Researcher: The target is the bacterial ribosomal RNA large subunit methyltransferase H, with this sequence: MIINIISIGKIKEPYIKDAVLEYKKRLGPYVKIKELELKAESFGADIKEKVKKIEGERLLKSLEKYNKENIFLLDENEKEYSSIGFSRLLESKDELVFVVAGSLGWSDDLRQSSFKKISLSKMTFPHELARLLLFEQIYRGVTIIKGKDYHY

The starting minibinder is: GKEVEKKLMKFMVIAIPIGDELFDYEEMDALRQTIADEEFNNQARKLIEAGDYKGLVKLLIKYVKMYLGKDSEDLDDFEEDLLKYVKSQ

The two are predicted to dock like this:
């Protein structure tokens, strides 16, 4: 199983980096994790929409090489997955691509795109916490698949 | 960012892996719902401003129980581990 995680910017907080690293270590025996951190733009708030557009174009370009049916944008306004439901998604495909928005959110091009969108929570998180929770959800989903947790 | 927001984020980041070691998926779903809850976050910020990390742990457990909708021995262990952690800081 290959899981690609495409995100905008770097994790800045050392304690979040350490937590992500711990989940990556736990996942290593089961999953090949491929991460791509695209450049974040540093502009003032008055050009926010232009920054979102530039970041969105970078995301779209990075997605061109993947099968569209394997691509999922993380969007809290969309279908919410339980841990069981997410585990079934993980088991359903050999390669998955999860896209995490930057701190400014989705560009109009991505929001209006035909890419599938999913939610792991109904609440907006700060983008670094959203990245950590994606790793946690992948870890929980894999443990359900491997029978390390009770199956309903 | 603000100092309170950084401390709240750090507490959540610490609590998540501790929960994963103890909880089944229903309990982890409840923990994720709790950390996303706006009222929990508002009260948590006030407790952090007051330096009341024991109160913060109690608040977290209260909300997890609310979302879970039942008692669990895992919650007692989770609370104990979190209390040990905040005391060691």
């Amino acid at each position: 199983m290959i899981i690609n995680i495409i995100s905008i910017g770097k994790i800045k907080e050392p304690y979040i980096k350490d937590a992500v690293l711990e989940y990556k270590k736990r996942l290593g025996p089961y999953v090949k994790i491929k991460e791509l951190e695209l450049k974040a733009e540093s502009f003032g708030a008055d050009i926010k929409e232009k920054v979102k557009k530039i970041e969105g174009e970078r995301l779209l370009k990075s997605l061109e090489k993947y099968n569209k049916e394997n691509i999922f944008l993380l969007d809290e306004n969309e279908k919410e997955y339980s841990s069981i439901g997410f585990s079934r998604l993980l088991e359903s495909k050999d390669e998955l691509v999860f896209v995490v928005a930057g701190s400014l959110g989705w560009s109009d091009d991505l929001r209006q795109s035909s890419f599938k969108k999913i939610s792991l929570s109904k609440m907006t998180f700060p983008h670094e916490l959203a990245r950590l929770l994606l790793f946690e959800q992948i870890y929980r989903g894999v443990t359900i698949i491997k029978g390390k947790d009770y199956h309903y | 960012g603000k100092e309170v927001e950084k401390k709240l984020m750090k507490f959540m980041v610490i609590a998540i892996p501790i929960g994963d070691e103890l909880f089944d998926y229903e309990e982890m779903d409840a923990l994720r719902q709790t950390i996303a809850d706006e009222e929990f976050n508002n009260q948590a910020r006030k407790l952090i401003e007051a330096g009341d990390y024991k109160g913060l742990v109690k608040l977290l457990i209260k909300y997890v129980k609310m979302y879970l909708g039942k008692d669990s021995e895992d919650l007692d262990d989770f609370e104990e581990d979190l209390l040990k952690y905040v005391k060691s800081q």

Modeller: All the structures and outcomes we discuss are computed predictions, with no experimental measurement behind them.

Researcher: What happens when the binder takes K10F and E38K together?

Modeller: The variant ranks about level with the starting design, which stays in place. In the binder's first helix, phenylalanine lies against target Y15 just as the lysine does. In its third helix, E38 only grazes target M123, and K38 finds no lasting partner. Neighbouring contacts shift, but the pair brings no net gain.

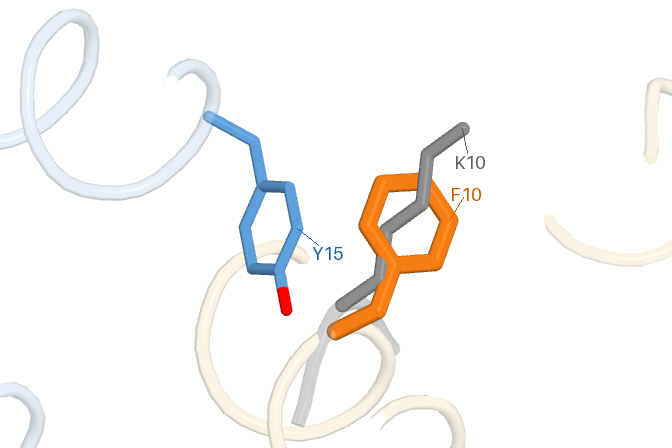
K10F beside target Y15, with the old side chain in gray, the new one in orange and target residues in blue. Dashes in these pictures mark polar contacts in a single prediction; a bond that most other predictions lack is treated as absent in the text.

Researcher: How about M28R, in the binder's second helix?

Modeller: It ranks worse. Binder M28 rests against target E136, and with arginine there the model cannot settle on how the proteins fit. A salt bridge to E136 might seem attractive, but target R140 is also nearby, so the added positive charge may meet repulsion.

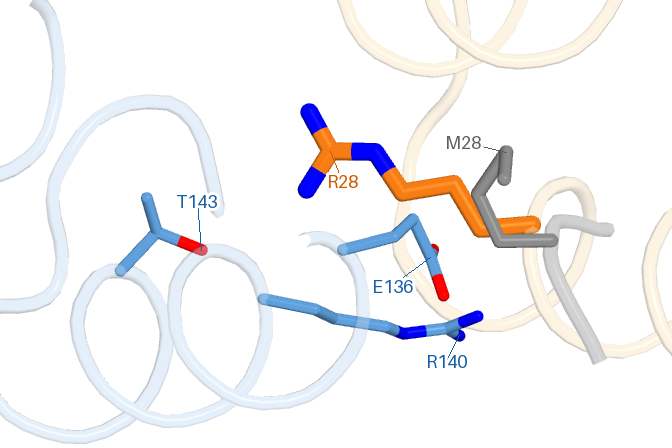
M28R with target E136, R140 and T143.

Researcher: And E21L, in the first helix?

Modeller: Predicted affinity is essentially unchanged, so the substitution is left behind. Binder E21 forms a salt bridge with target R26, whereas leucine simply leans on that arginine, and binder P17 gains a backbone hydrogen bond to it. Either the salt bridge is worth little or the new contacts make up for it.

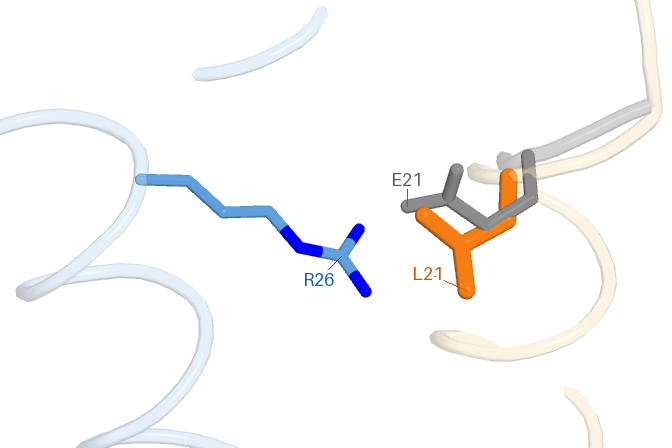
E21L next to target R26.

Researcher: What does K10R with A36W do?

Modeller: That variant is less likely to bind, by the model. Binder K10 touches target Y15, and A36, in the second helix, sits against target M123 and F125; after the substitutions, no reliable arrangement emerges. Arginine is a mild replacement, while tryptophan is far larger than alanine, so I suspect crowding at 36, though the pair cannot be separated here.

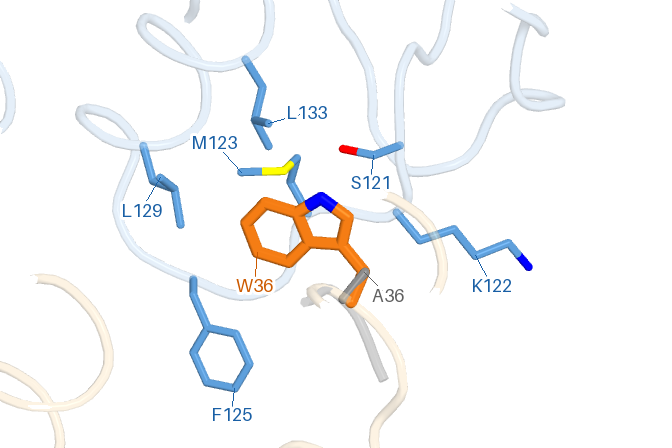
A36W among target S121, K122, M123, F125, L129 and L133.

Researcher: Suppose the binder gets E21K and E38D.

Modeller: The ranking hardly moves, and the starting design remains the best design so far. Lysine gives up the salt bridge to target R26 without finding another partner, and aspartate brushes target M123 as lightly as glutamate does. Since even reversing the charge at 21 is tolerated in this pair, that salt bridge looks dispensable.

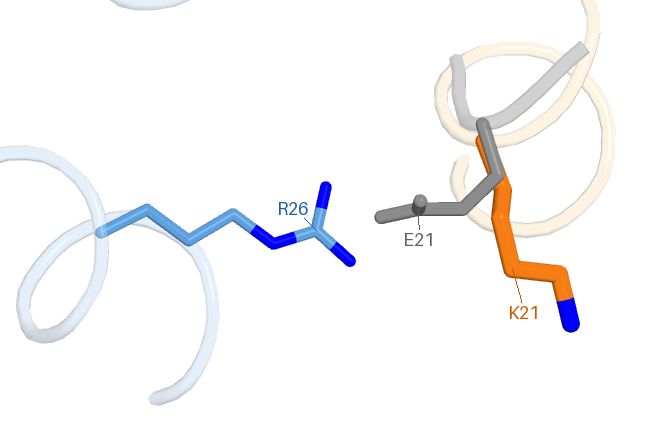
E21K alongside target R26.

Researcher: What about M9E, in the first helix?

Modeller: It is predicted to bind much more weakly. Binder M9 nestles among target Y15, I16 and P126, and the glutamate variant has no dependable docked structure. The likely reason is that a flexible, oily side chain suits this nonpolar patch, whereas a carboxylate would have to shed water with no positive partner to compensate.

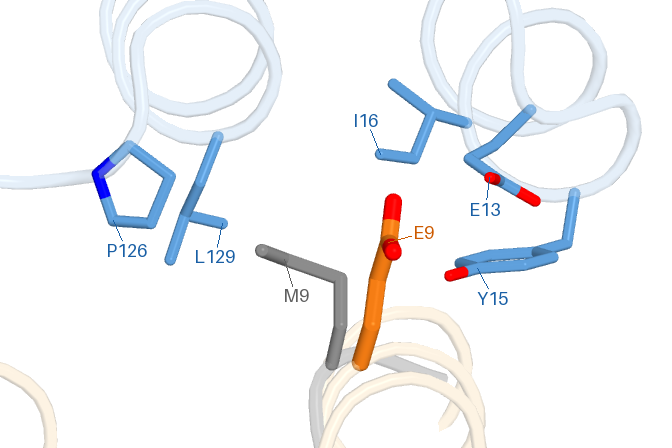
M9E, with the variant laid onto the earlier design's pose, near target E13, Y15, I16, P126 and L129.

Researcher: How does the binder fare with K6F and I35W?

Modeller: It ranks much worse. Binder K6, in the first helix, only skims target E13 and Y15, while I35, in the second, fits against target F125 and L133. With both aromatic rings in, the model is unsure where the binder belongs. Tryptophan may be too bulky for the isoleucine's space, but losing the lysine could matter too.

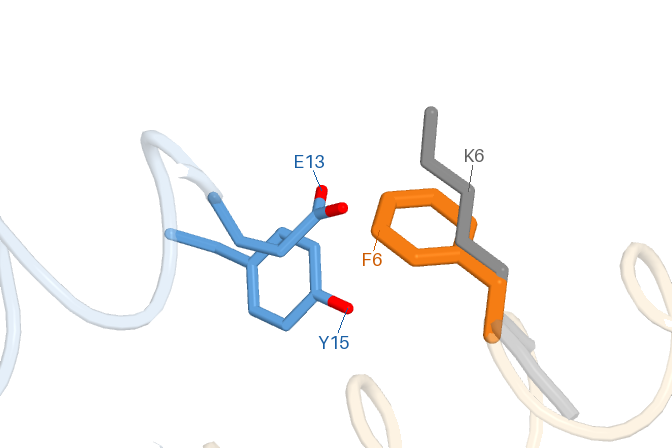
K6F, with the variant overlaid on the earlier design's pose, beside target E13 and Y15.

Researcher: And Y25F, in the second helix?

Modeller: There is no real difference in rank, so tyrosine stays. Either ring lies against target S83, I84, R140 and I144. Elsewhere, binder P17 gains a backbone hydrogen bond to target R26 and binder I35 loses touch with target L133. The ring appears to do the work at 25, with little help from the hydroxyl.

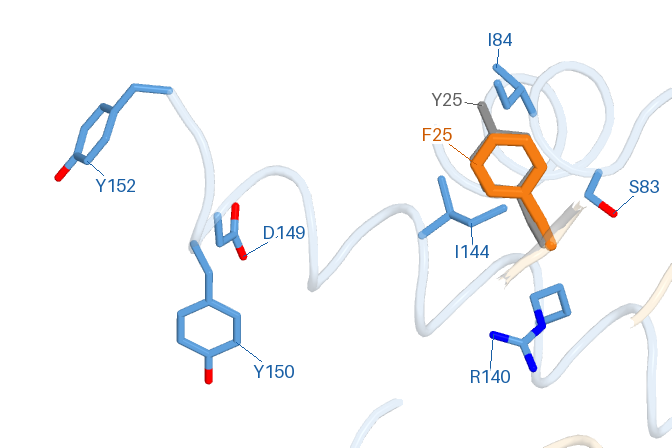
Y25F with surrounding target residues, including S83, I84, R140 and I144.

Researcher: What comes of M12D, in the first helix?

Modeller: Predicted affinity drops sharply. Binder M12 has only a glancing contact with target L129, yet the aspartate variant cannot be placed with confidence, so the contacts alone don't explain the loss. Aspartate is charged and a poor helix former, and may unsettle the binder's own fold or sit badly near the leucine.

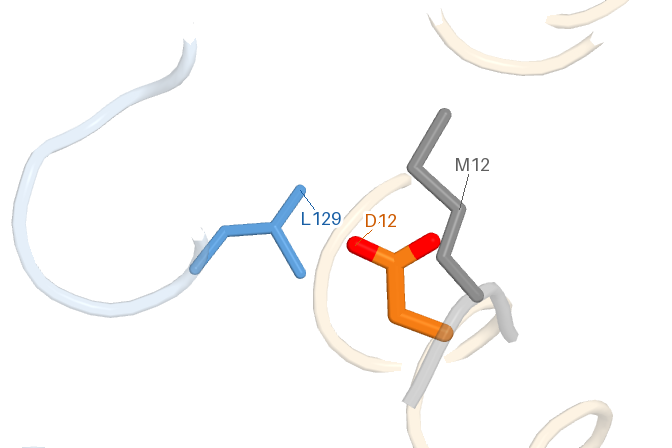
M12D, with the variant superimposed on the earlier design's pose, near target L129.

Researcher: What about P17M together with E21R?

Modeller: This variant ranks far better and becomes the best design so far, with both substitutions carried forward. Binder P17 touches target Y23, and methionine keeps that contact while also reaching target A19. Replacing a proline within the first helix also restores a backbone amide hydrogen, which may steady the helix. R21 has no persistent target partner, but binder D20 takes over the salt bridge to target R26. Neither substitution can claim the gain alone.

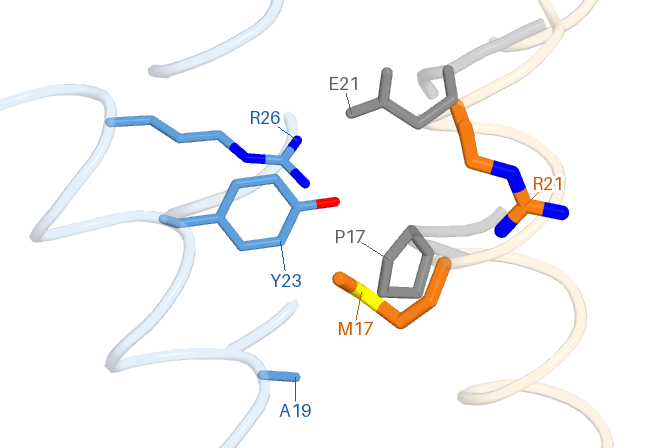
P17M and E21R with target A19, Y23 and R26.

Researcher: From there, what do M17I and R32M do?

Modeller: The variant is much less likely to bind, by the model. Isoleucine at 17 keeps target A19 but loses Y23. Binder R32, in the second helix, hydrogen-bonds to target S83, forms a salt bridge with E136 and touches Q137; methionine trades all that for contact with target L133. Binder D20 and Y25 also lose their hold on target R140, although binder D29 gains a salt bridge to it. Lost reach at 17 and lost polar bonds at 32 are both plausible causes.

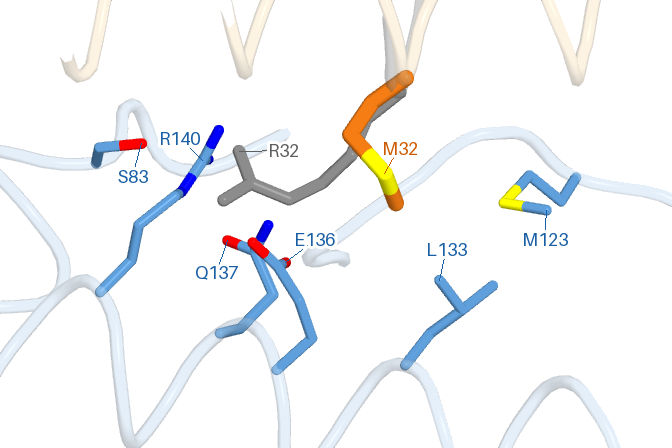
R32M among target S83, M123, L133, E136, Q137 and R140.

Researcher: How about D20V, in the first helix?

Modeller: It is predicted to bind more tightly, and is now the best design so far. Binder D20 has a hydrogen bond to target Y23, salt bridges to R26 and R140, and a backbone hydrogen bond to R140. Valine gives those up and rests against Y23 and R26. Target R140 instead gains a backbone hydrogen bond from binder G19 and contact with binder M28, while parting from binder Y25. Perhaps the aspartate's bonds do not repay the cost of pulling its charge out of water, and a small nonpolar group fits more cheaply.

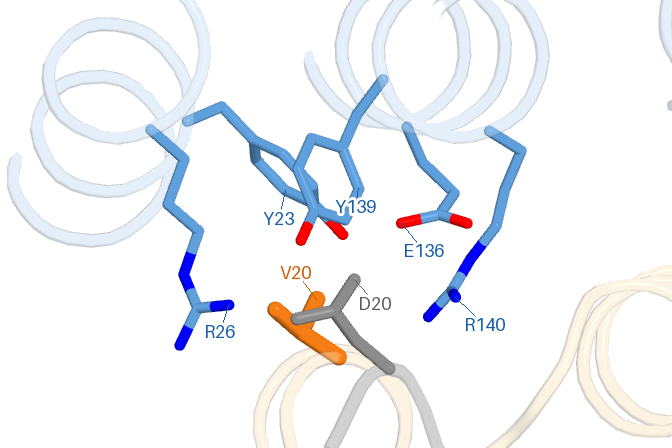
D20V with target Y23, R26, E136, Y139 and R140.

Researcher: What happens with A36F?

Modeller: It ranks worse than the best design so far. Binder A36 touches target F125, and phenylalanine extends to target L120, S121 and L133 as well, but neighbouring binder I35 loses L133. The ring may be displacing a good fit, so more contact need not help. That agrees with the earlier variant containing A36W, and suggests this position wants something small.

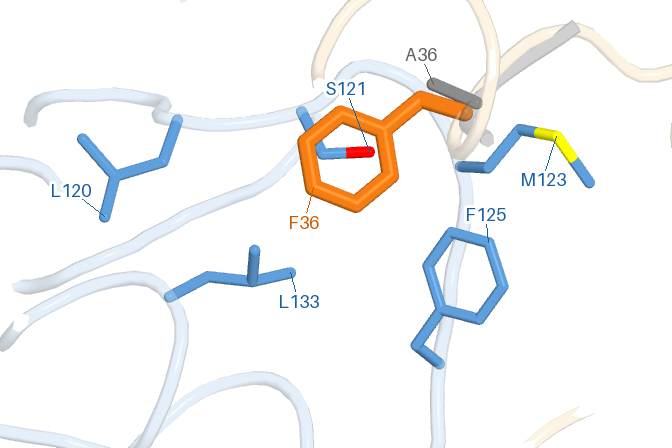
A36F among target L120, S121, M123, F125 and L133.

Researcher: And R21M?

Modeller: Predicted affinity is much lower. Binder R21 merely brushes target R26, and methionine is just as marginal against R26 and Y152. However, binder G19 loses its backbone hydrogen bond to target R140, and binder V20 loses contact with R26. The effect seems indirect and dependent on the surrounding sequence, since glutamate, leucine and lysine are all tolerated here in the starting design. The side chain's own contacts don't account for it.

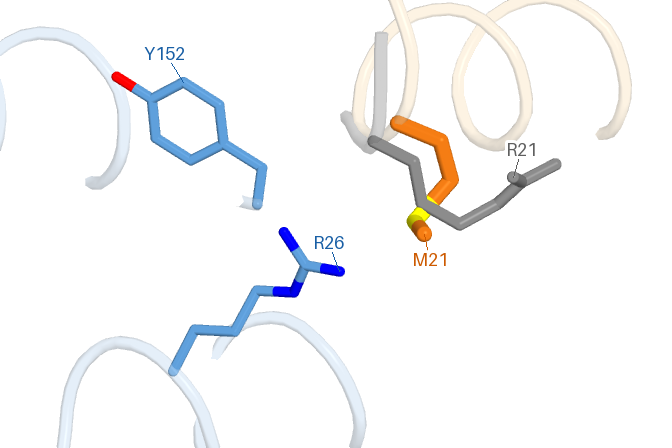
R21M beside target R26 and Y152.

Researcher: What about F23Q, in the loop between the binder's first and second helices?

Modeller: The variant ranks worse. Binder F23 hydrogen-bonds to target R140 through its backbone, while Q23 hardly meets it and binder L22 makes such a bond instead. Binder I16 gains contact with target L133 and E136, and binder N41 loses target M123. Glutamine has the same backbone atoms, so the phenylalanine ring probably helps hold the loop in position.

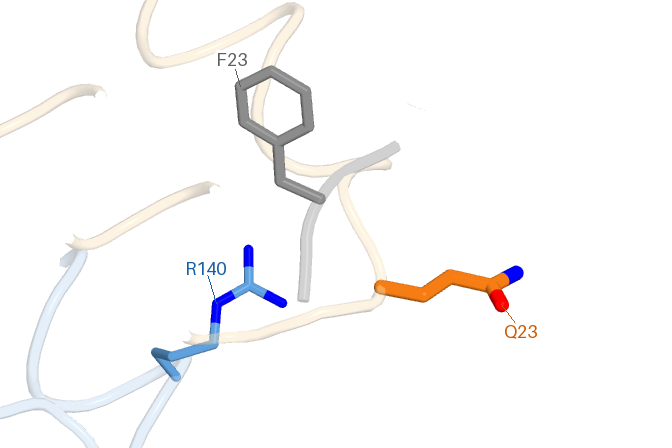
F23Q near target R140, with the old binder laid onto the new pose.

Researcher: Which design comes out best overall?

Modeller: The one carrying P17M, E21R and D20V. It ranks far better than the starting design, and its interface is predicted with confidence. Its sequence is: GKEVEKKLMKFMVIAIMIGVRLFDYEEMDALRQTIADEEFNNQARKLIEAGDYKGLVKLLIKYVKMYLGKDSEDLDDFEEDLLKYVKSQ

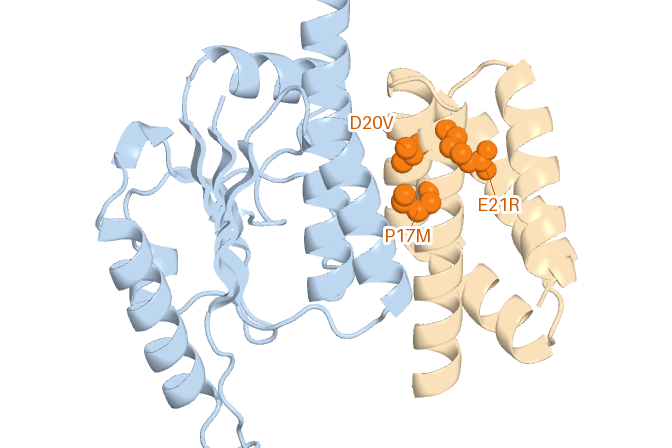
The whole final complex, with the target in pale blue, the binder in pale orange and side chains that differ from the start as orange spheres.

Researcher: So what does this target want from a binder?

Modeller: The predictions favor a largely nonpolar face on the first helix. Binder M9 and V13 cover the patch formed by target Y15, I16, P126, L129 and L132, with M12 at its edge. A long, flexible M17 reaches target A19, E22 and Y23, and a small nonpolar V20 meets target Y23 and R26. Arginine is favored over methionine at 21 in this setting, despite little direct contact.

Target R140 is held by the backbone of binder G19 and F23 and by the side chain of M28. The second helix supplies an aromatic ring at 25 for target S83, I84 and I144, and D29 to hydrogen-bond with S83. Binder R32 and I35 meet target L133, and I35 and a small A36 meet target F125. The case for keeping R32 and I35 rests on paired substitutions, so it is less certain.

The predictions disfavor acidic residues at binder positions 9 and 12, arginine at 28, glutamine at 23, and large rings at 36 and possibly 35. They also suggest that a salt bridge or an extra contact is worth having only when the neighbouring residues can keep their fit.